The target was a MaoC-like domain-containing protein from Pseudomonadota.

Target sequence: MTFRYWFEDFKPGHVYEHGARRLEEREIIDFAREWDPQRYHVDPEAAKATPFGGLIASGWQSCGVAMRLMCDAYLNDSSCVGSPGIDEIRFLRPVRPGDTLRFRATVLDSAPSRSRAERGTVTFRWELLNQSGDVVLSMIGRQLYLRRPDVR

Starting minibinder sequence: ETIEIDSSEFIKELREVYKKNTGKDDKEKVMEYVFRFIDVAVKIMRGEISEEEAEEEGFKIIEEEGPLKGAKPAVKKFVKKLQKEYEELQ

Structure prediction before any mutation:
């Protein structure tokens, strides 16, 4: 297999930014009806009476948007072979209908696997930013990558 | 499209300045500063900011008597590198 990005390409301080994606009211409601049907995620009128003052997207939808933009940015062109998990998720600001979200990944650390010579672990900070440049979602997580084959 | 930024040399330079000023090689503290510089770096790569404006924004992140005192040359070098890369993509 040939990939654009292998384990060795993810060096601490390397940054990928991709976007943007506009999040529409209908998709906010549709996601929430299935996965997180709290009233301020599904009902614009009920949401007005909450401290949010209006409809907001589920934080889990924001994670899905980040994942999609990550796939578009670098992940689908990489030797990624999975993830052992997310170390933290922070929902920092409400996401509202009409917001435009862009994705940023920053490599925090990389370490070759001690037990599997063919791969290593990369630790990232993953962020979504809105149209004002505010971070609305922050995650720290890990992904496993195959190392570049030894070629001459 | 996707913007890629290689800040690895910039990080090394900031760690050297930080260590000179504090006597410690504190990667975590240096990365806190680097995250603030990433916003400036992205603006350069999008053509949203001039080289001079990017230097001024980068200098604001550096405190005059803080742990990155003397890092302005590293900031200038990083900004110049990114501006050149932006121009090569045009």
């Amino acid at each position: 297999m040939t990939f654009r990005y292998w384990f060795e390409d993810f060096k601490p301080g390397h940054v990928y930014e991709h976007g943007a994606r506009r999040l529409e009211e209908r998709e906010i409601i549709d996601f929430a009806r299935e996965w997180d049907p709290q009233r301020y995620h599904v009902d614009p009128e009920a949401a007005k009476a909450t401290p949010f003052g209006g409809l907001i997207a589920s934080g889990w939808q924001s994670c899905g948007v980040a994942m999609r933009l990550m796939c578009d940015a670098y992940l689908n062109d990489s030797s990624c072979v999975g993830s052992p998990g997310i170390d933290e998720i922070r929902f920092l600001r409400p996401v509202r209908p009409g917001d435009t979200l862009r994705f940023r990944a920053t490599v925090l650390d990389s370490a070759p696997s001690r037990s599997r010579a063919e791969r290593g672990t990369v630790t990232f900070r993953w962020e979504l930013l809105n149209q004002s440049g505010d971070v609305v979602l922050s995650m720290i997580g890990r992904q496993l990558y195959l190392r570049r084959p030894d070629v001459r | 499209e996707t913007i890629e930024i290689d800040s690895s040399e910039f990080i090394k330079e900031l760690r050297e300045v930080y260590k000179k000023n504090t006597g410690k090689d504190d990667k975590e503290k240096v990365m806190e500063y680097v995250f603030r510089f990433i916003d400036v770096a992205v603006k350069i790569m999008r053509g949203e900011i001039s080289e001079e404006e990017a230097e001024e924004e980068g200098f604001k992140i550096i405190e005059e008597e803080g742990p990155l005192k003397g890092a302005k040359p590293a900031v200038k070098k990083f900004v110049k590198k990114l501006q050149k890369e932006y121009e090569e993509l045009q």

Every structure described here, and every gain, loss or tie in binding, was computed rather than measured.

## Mutant 1: T2L

The sequence containing T2L was predicted to bind the target about as tightly as the starting design. In a loop at the binder's N-terminus, T2 had rested against target Y16 and A73 and hydrogen-bonded to target H18. Leucine kept only the A73 contact, while binder I11 picked up one with target G13. The threonine's hydrogen bond therefore seemed dispensable, but with no net gain the starting design remained the running best.

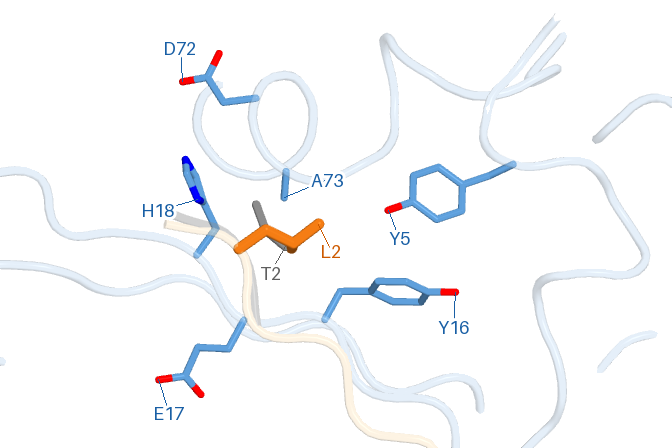
T2L near target Y16, H18 and A73, with the old side chain in gray, the new one in orange and target residues in blue. Only one of the repeated predictions is pictured each time, with dashes for its possible hydrogen bonds; the description keeps to bonds found in a majority of the models.

## Mutant 2: T2Y

In terms of predicted binding, T2Y was neither a gain nor a loss relative to the running best. Tyrosine preserved the packing against target Y16 and A73 and hydrogen-bonded to target Y5 in place of H18. Binder S7 also settled against target G13. Trading one polar partner for another apparently left the balance unchanged, and T2 was retained.

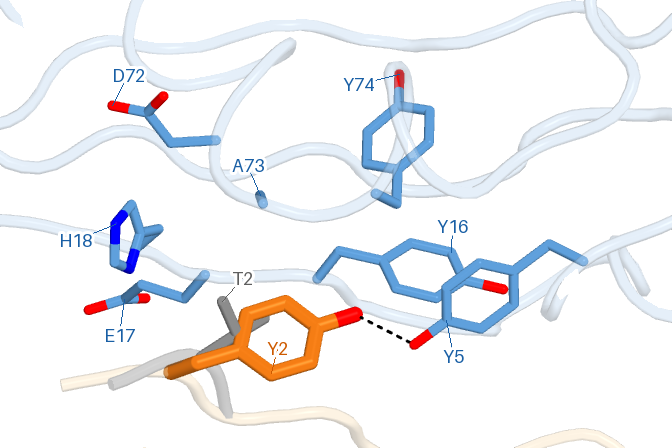
T2Y with target Y5, Y16, H18 and A73.

## Mutant 3: R46E

Introduced into this binder, R46E was a setback for predicted binding. R46, on the binder's second helix, had formed a salt bridge with target E17 and lain against target R102 despite their shared positive charge. With glutamate there, the binder could not be placed reliably on the target. An acid might have suited R102, but repulsion from E17 or the shorter reach may have outweighed that attraction. The mutation was dropped.

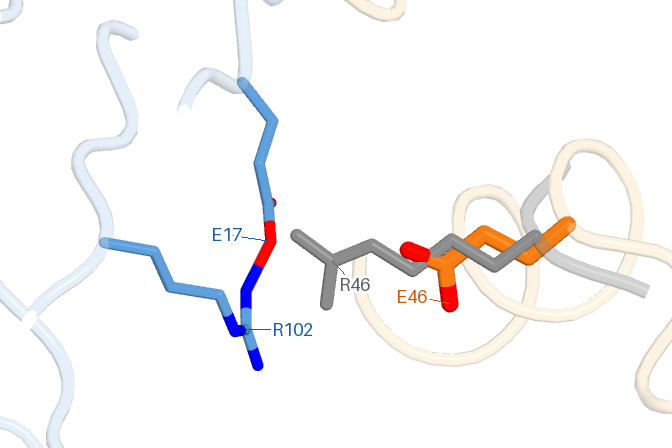
R46E beside target E17 and R102.

## Mutant 4: V42L

The sequence containing V42L bound with essentially unchanged tightness in the prediction. Like valine, leucine at this second-helix position leaned on target E17. Elsewhere, binder E1 gained a contact with target H18, and binder T2 lost its contact with target Y16. The larger side chain found no new partner, and valine stayed.

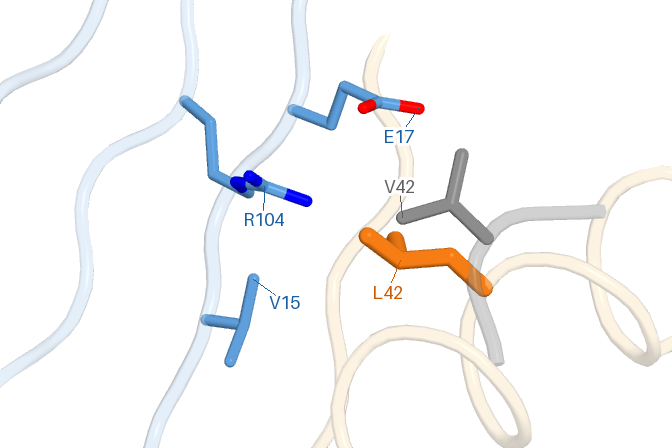
V42L among target V15, E17 and R104.

## Mutant 5: D39Y

For computed binding, D39Y was a large step backward from the running best. D39, on the binder's second helix, had made a salt bridge with target R104, and the mutant gave no trustworthy bound structure. Tyrosine both removed the negative charge and added a bulky ring, so the lost pairing and crowding could each have contributed. The aspartate was kept.

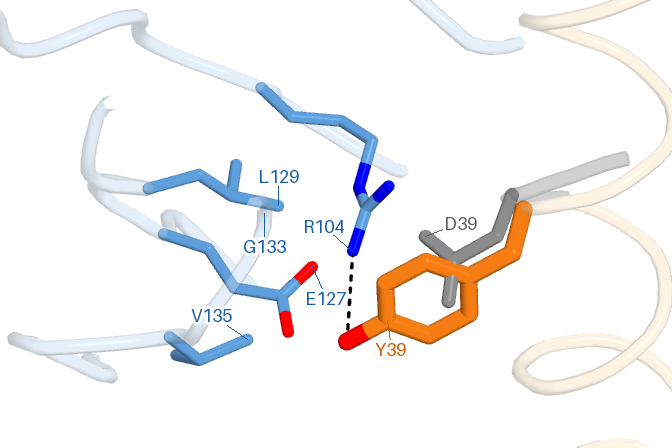
D39Y with target R104, E127 and L129.

## Mutant 6: S8R

In this binder, S8R was a severe setback for modelled binding. S8, in the binder's first helix, had only grazed target P12, yet arginine left the binding mode uncertain. So slight a contact did not explain the loss, although a long, charged side chain may have been hard to fit beside that target loop. Serine remained.

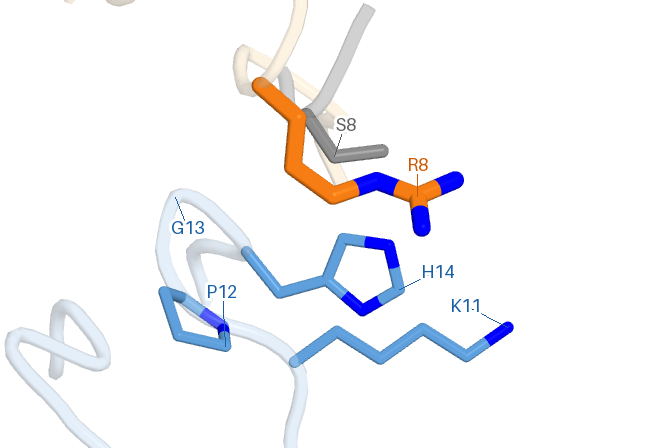
S8R alongside target K11, P12, G13 and H14.

## Mutant 7: V42R

The sequence containing V42R was predicted to bind the target more loosely. Valine had sat against target E17, and no dependable arrangement emerged for the mutant. Arginine could in principle pair with E17, but target R102 and R104 were also close, which may have made the site unwelcoming to another long, positive side chain. The running best was unchanged.

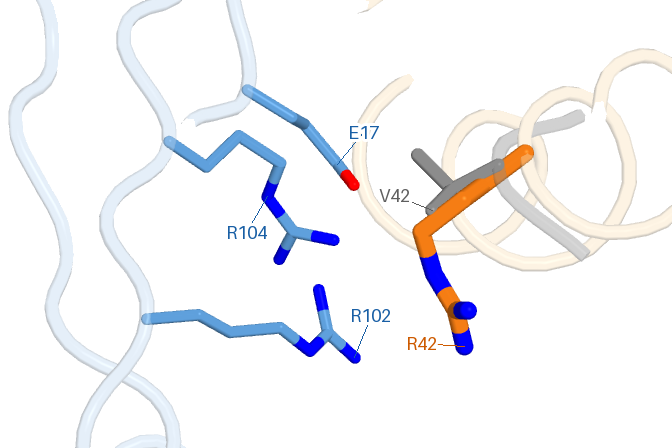
V42R near target E17, R102 and R104.

## Mutant 8: V42N

In terms of expected binding, V42N was a step backward from the running best. Asparagine maintained the contact with target E17 and added a hydrogen bond to it. Meanwhile, binder S7 gained packing against target G13, and binder T2 lost it against target Y16. A polar group must shed water to enter an interface, and the new bond may not have repaid that cost. V42N was set aside.

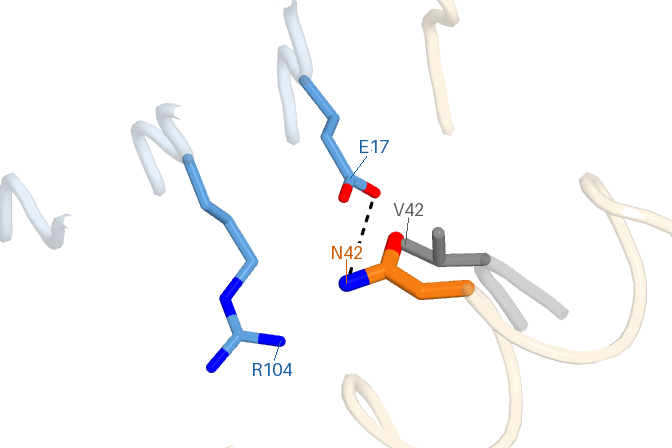
V42N next to target E17 and R104.

## Mutant 9: D39K

Introducing D39K set predicted binding back. Where aspartate had formed a salt bridge with target R104, lysine hardly met that residue, and a new contact between binder I11 and target G13 did not compensate. Together with D39Y, this suggested that the negative charge facing R104 was worth preserving. D39 stayed in place.

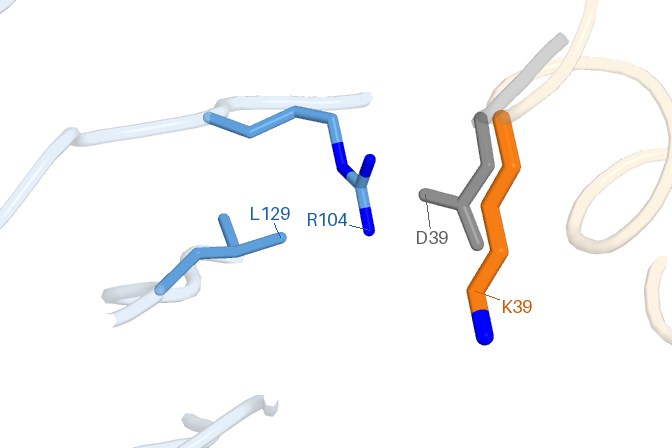
D39K with target R104 and L129.

## Mutant 10: I5W

The sequence containing I5W was expected to bind far more loosely. I5 lay in the binder's first strand, where its backbone hydrogen-bonded to that of target V15. The tryptophan mutant had no well-defined position on the target. Although backbone bonds do not use the side chain, they require closely aligned strands, and the large ring may have disturbed that alignment. Isoleucine was retained.

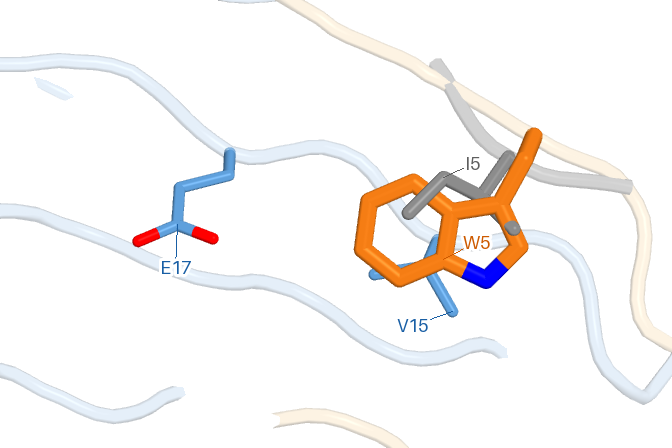
I5W beside target V15 and E17.

## Mutant 11: F35W

Measured against the running best's prediction, F35W was a step backward in computed binding. From the binder's second helix, F35 had nestled against target T106, L108 and R125. Tryptophan held on to T106 and L108 but lost R125. The smaller aromatic ring seemed to match this surface better, and it was kept.

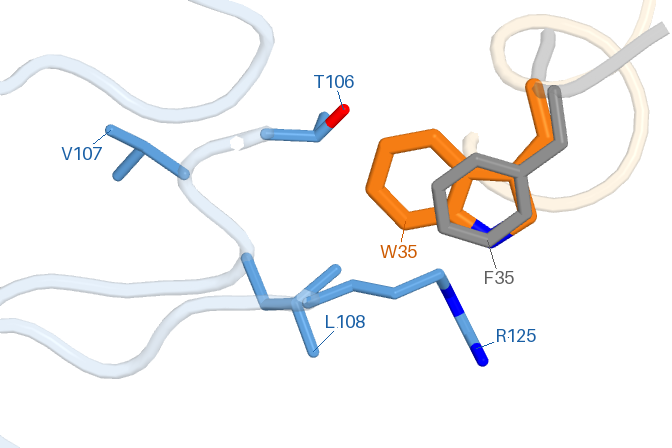
F35W with target T106, L108 and R125.

## Mutant 12: S7V

Introduced into this binder, S7V was an improvement for predicted binding. S7, in the loop after the binder's first strand, had hydrogen-bonded to the backbone of target G13. Valine made a backbone-to-backbone hydrogen bond with G13 and also packed against it. Because beta-branched residues favor extended conformations, valine may have helped continue the neighboring strand pairing. The S7V mutant became the running best.

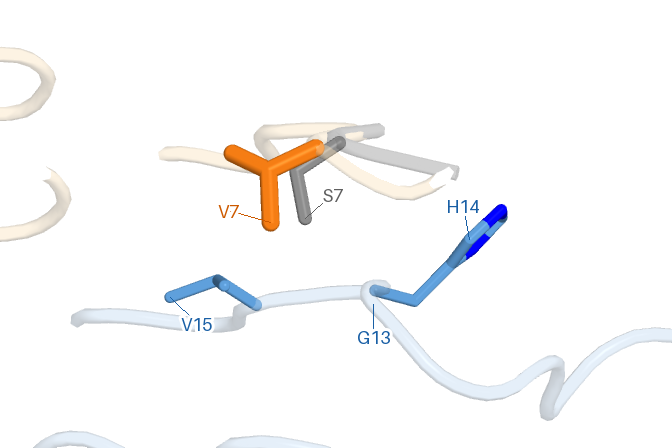
S7V alongside target G13, H14 and V15.

## Mutant 13: S8E

The sequence containing S8E on top of S7V was predicted to bind much more loosely. Serine had only brushed target P12 and G13, and with glutamate the complex could not be modelled with confidence. Since arginine had also fared badly here, size or local backbone preference seemed a likelier cause than the sign of the charge. S8E was discarded.

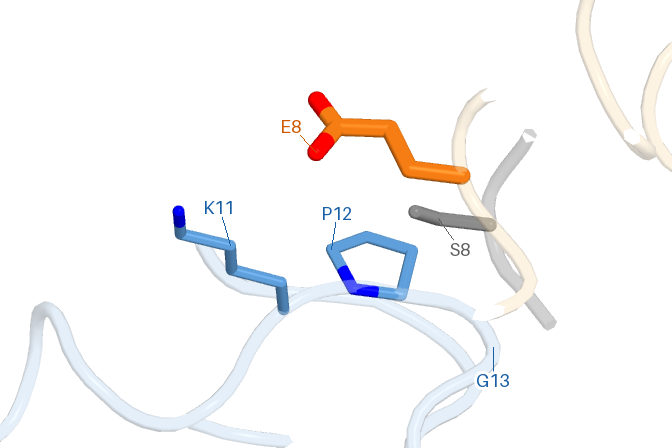
S8E near target K11, P12 and G13.

## Mutant 14: V42L

In terms of modelled binding, V42L was a large step backward from the running best, which now carried S7V. Valine had contacted target E17, whereas leucine yielded no reliable complex. The same mutation had been neutral in the starting design, and the contacts did not explain the difference. A substitution tolerated in one sequence thus needed retesting in the next. V42 was kept.

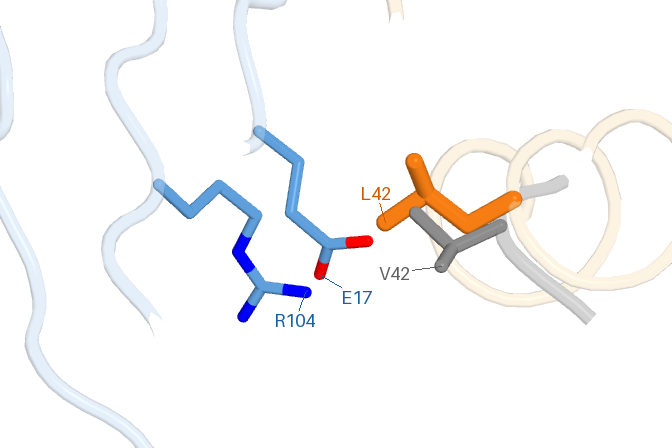
V42L with target E17 and R104.

## Mutant 15: V42R

Placed in the S7V binder, V42R was a setback for computed binding. Valine had touched only target E17, while arginine formed a salt bridge with E17 and also pressed against the positively charged target R102. Binder R46 lost its own bridge to E17, along with its charge's proximity to R102. The new arginine appeared mostly to take over its neighbor's role, perhaps while fitting less well than valine. It was not carried forward.

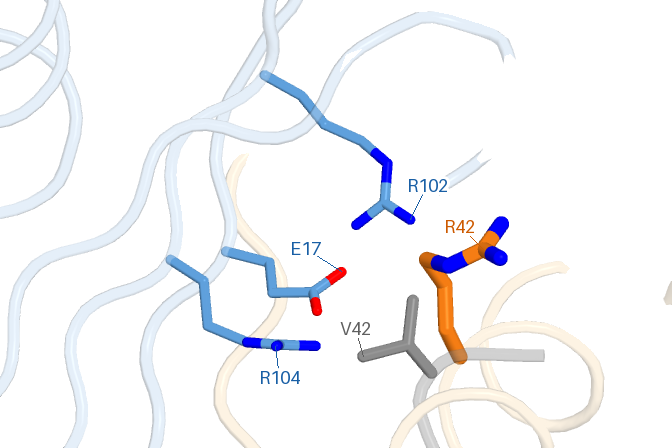
V42R among target E17, R102 and R104.

## Mutant 16: D6N

The sequence containing D6N bound more loosely in the prediction. D6, in the binder's first strand, had lain against target H14. Asparagine preserved that contact and added a hydrogen bond to H14, while binder S8 gained one to the backbone of target P12. These additions did not account for the decline, though the aspartate's charge may have been useful. The running best kept D6.

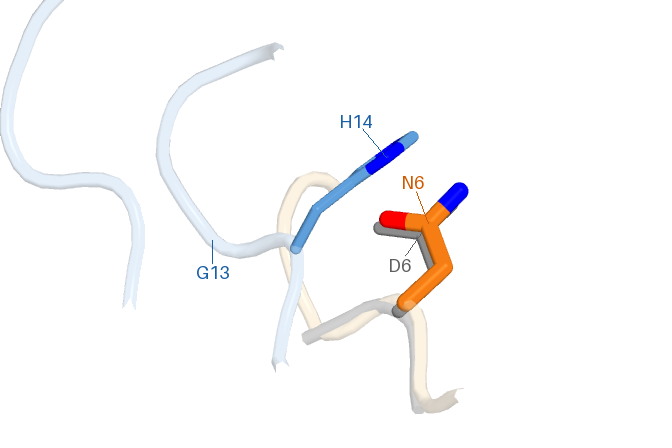
D6N beside target G13 and H14.

## Mutant 17: E4K

For predicted binding, E4K was an improvement over the running best. E4, in the binder's first strand, had made a salt bridge with target R4, hydrogen-bonded to target Y5 and rested on both Y5 and Y16. Lysine retained only the Y16 contact. Its long aliphatic stem may have suited that ring or the strand itself, but the contacts offered no clear reason for the gain. E4K joined S7V in the running best.

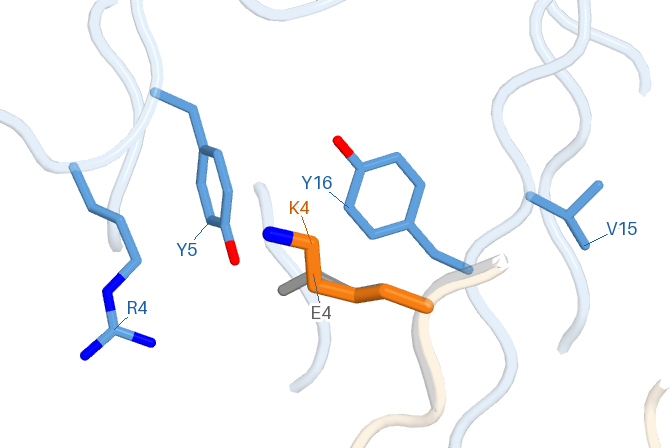
E4K with target R4, Y5 and Y16.

## Mutant 18: M31W

Introduced into this binder, M31W was a large improvement for predicted binding. M31, on the binder's second helix, had scarcely reached target L108. Tryptophan packed against both T106 and L108, on the target patch also used by binder F35. The broad ring probably buried surface that methionine had left uncovered. Binder R46 lost its salt bridge with target E17, suggesting that this pairing was not essential. M31W was carried forward.

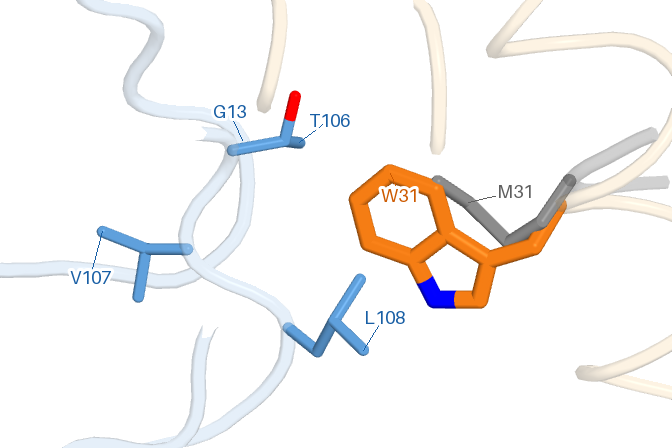
M31W near target T106, V107 and L108.

## The final design and what the target favored

The best design overall carried E4K+S7V+M31W and was predicted to bind far better than the starting design.

Final sequence: ETIKIDVSEFIKELREVYKKNTGKDDKEKVWEYVFRFIDVAVKIMRGEISEEEAEEEGFKIIEEEGPLKGAKPAVKKFVKKLQKEYEELQ

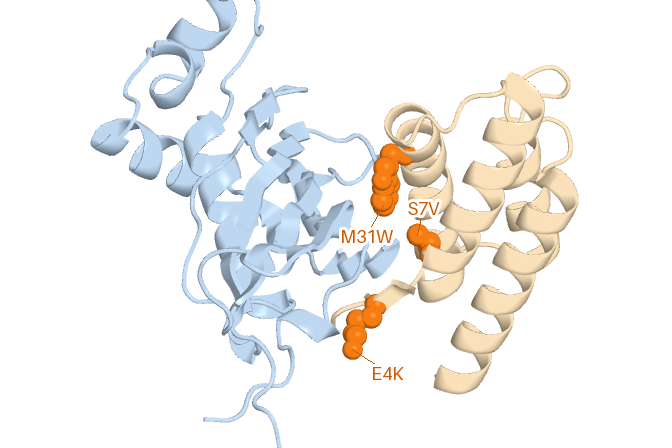
The final complex, with the target in pale blue, the binder in pale orange and the side chains changed by E4K+S7V+M31W as orange spheres.

The predictions favored a binder that paired a strand with the target's own. The backbones of binder I3, I5 and V7 hydrogen-bonded to those of target E17, V15 and G13, respectively. Beta-branched side chains suited this stretch, with isoleucine preferred to tryptophan at binder position 5 and valine to serine at 7. Aspartate did better than asparagine at 6, facing target H14. Lysine was favored at 4, where in the final model it touched target Y16 and hydrogen-bonded to Y5 despite the nearby positive charge of target R4. Binder position 2 accepted threonine, leucine or tyrosine.

Along the binder's second helix, the predictions favored aromatic rings over target T106 and L108: tryptophan at 31 and phenylalanine at 35, the latter also reaching target R125. Binder I38, never varied, lay against target V15 and R104. The rest of this face did best with an acid at 39 to pair with target R104, a compact valine at 42 against target E17 and R104, and arginine rather than glutamate at 46.

The predictions disfavored long, charged side chains at binder position 8, tryptophan at 5 or 35, loss of the aspartate at 6 or 39, and larger or polar replacements at 42. An added side-chain hydrogen bond or salt bridge was a poor guide to computed affinity, and the largest predicted gain came with an aromatic ring covering target surface that the original residue had hardly reached.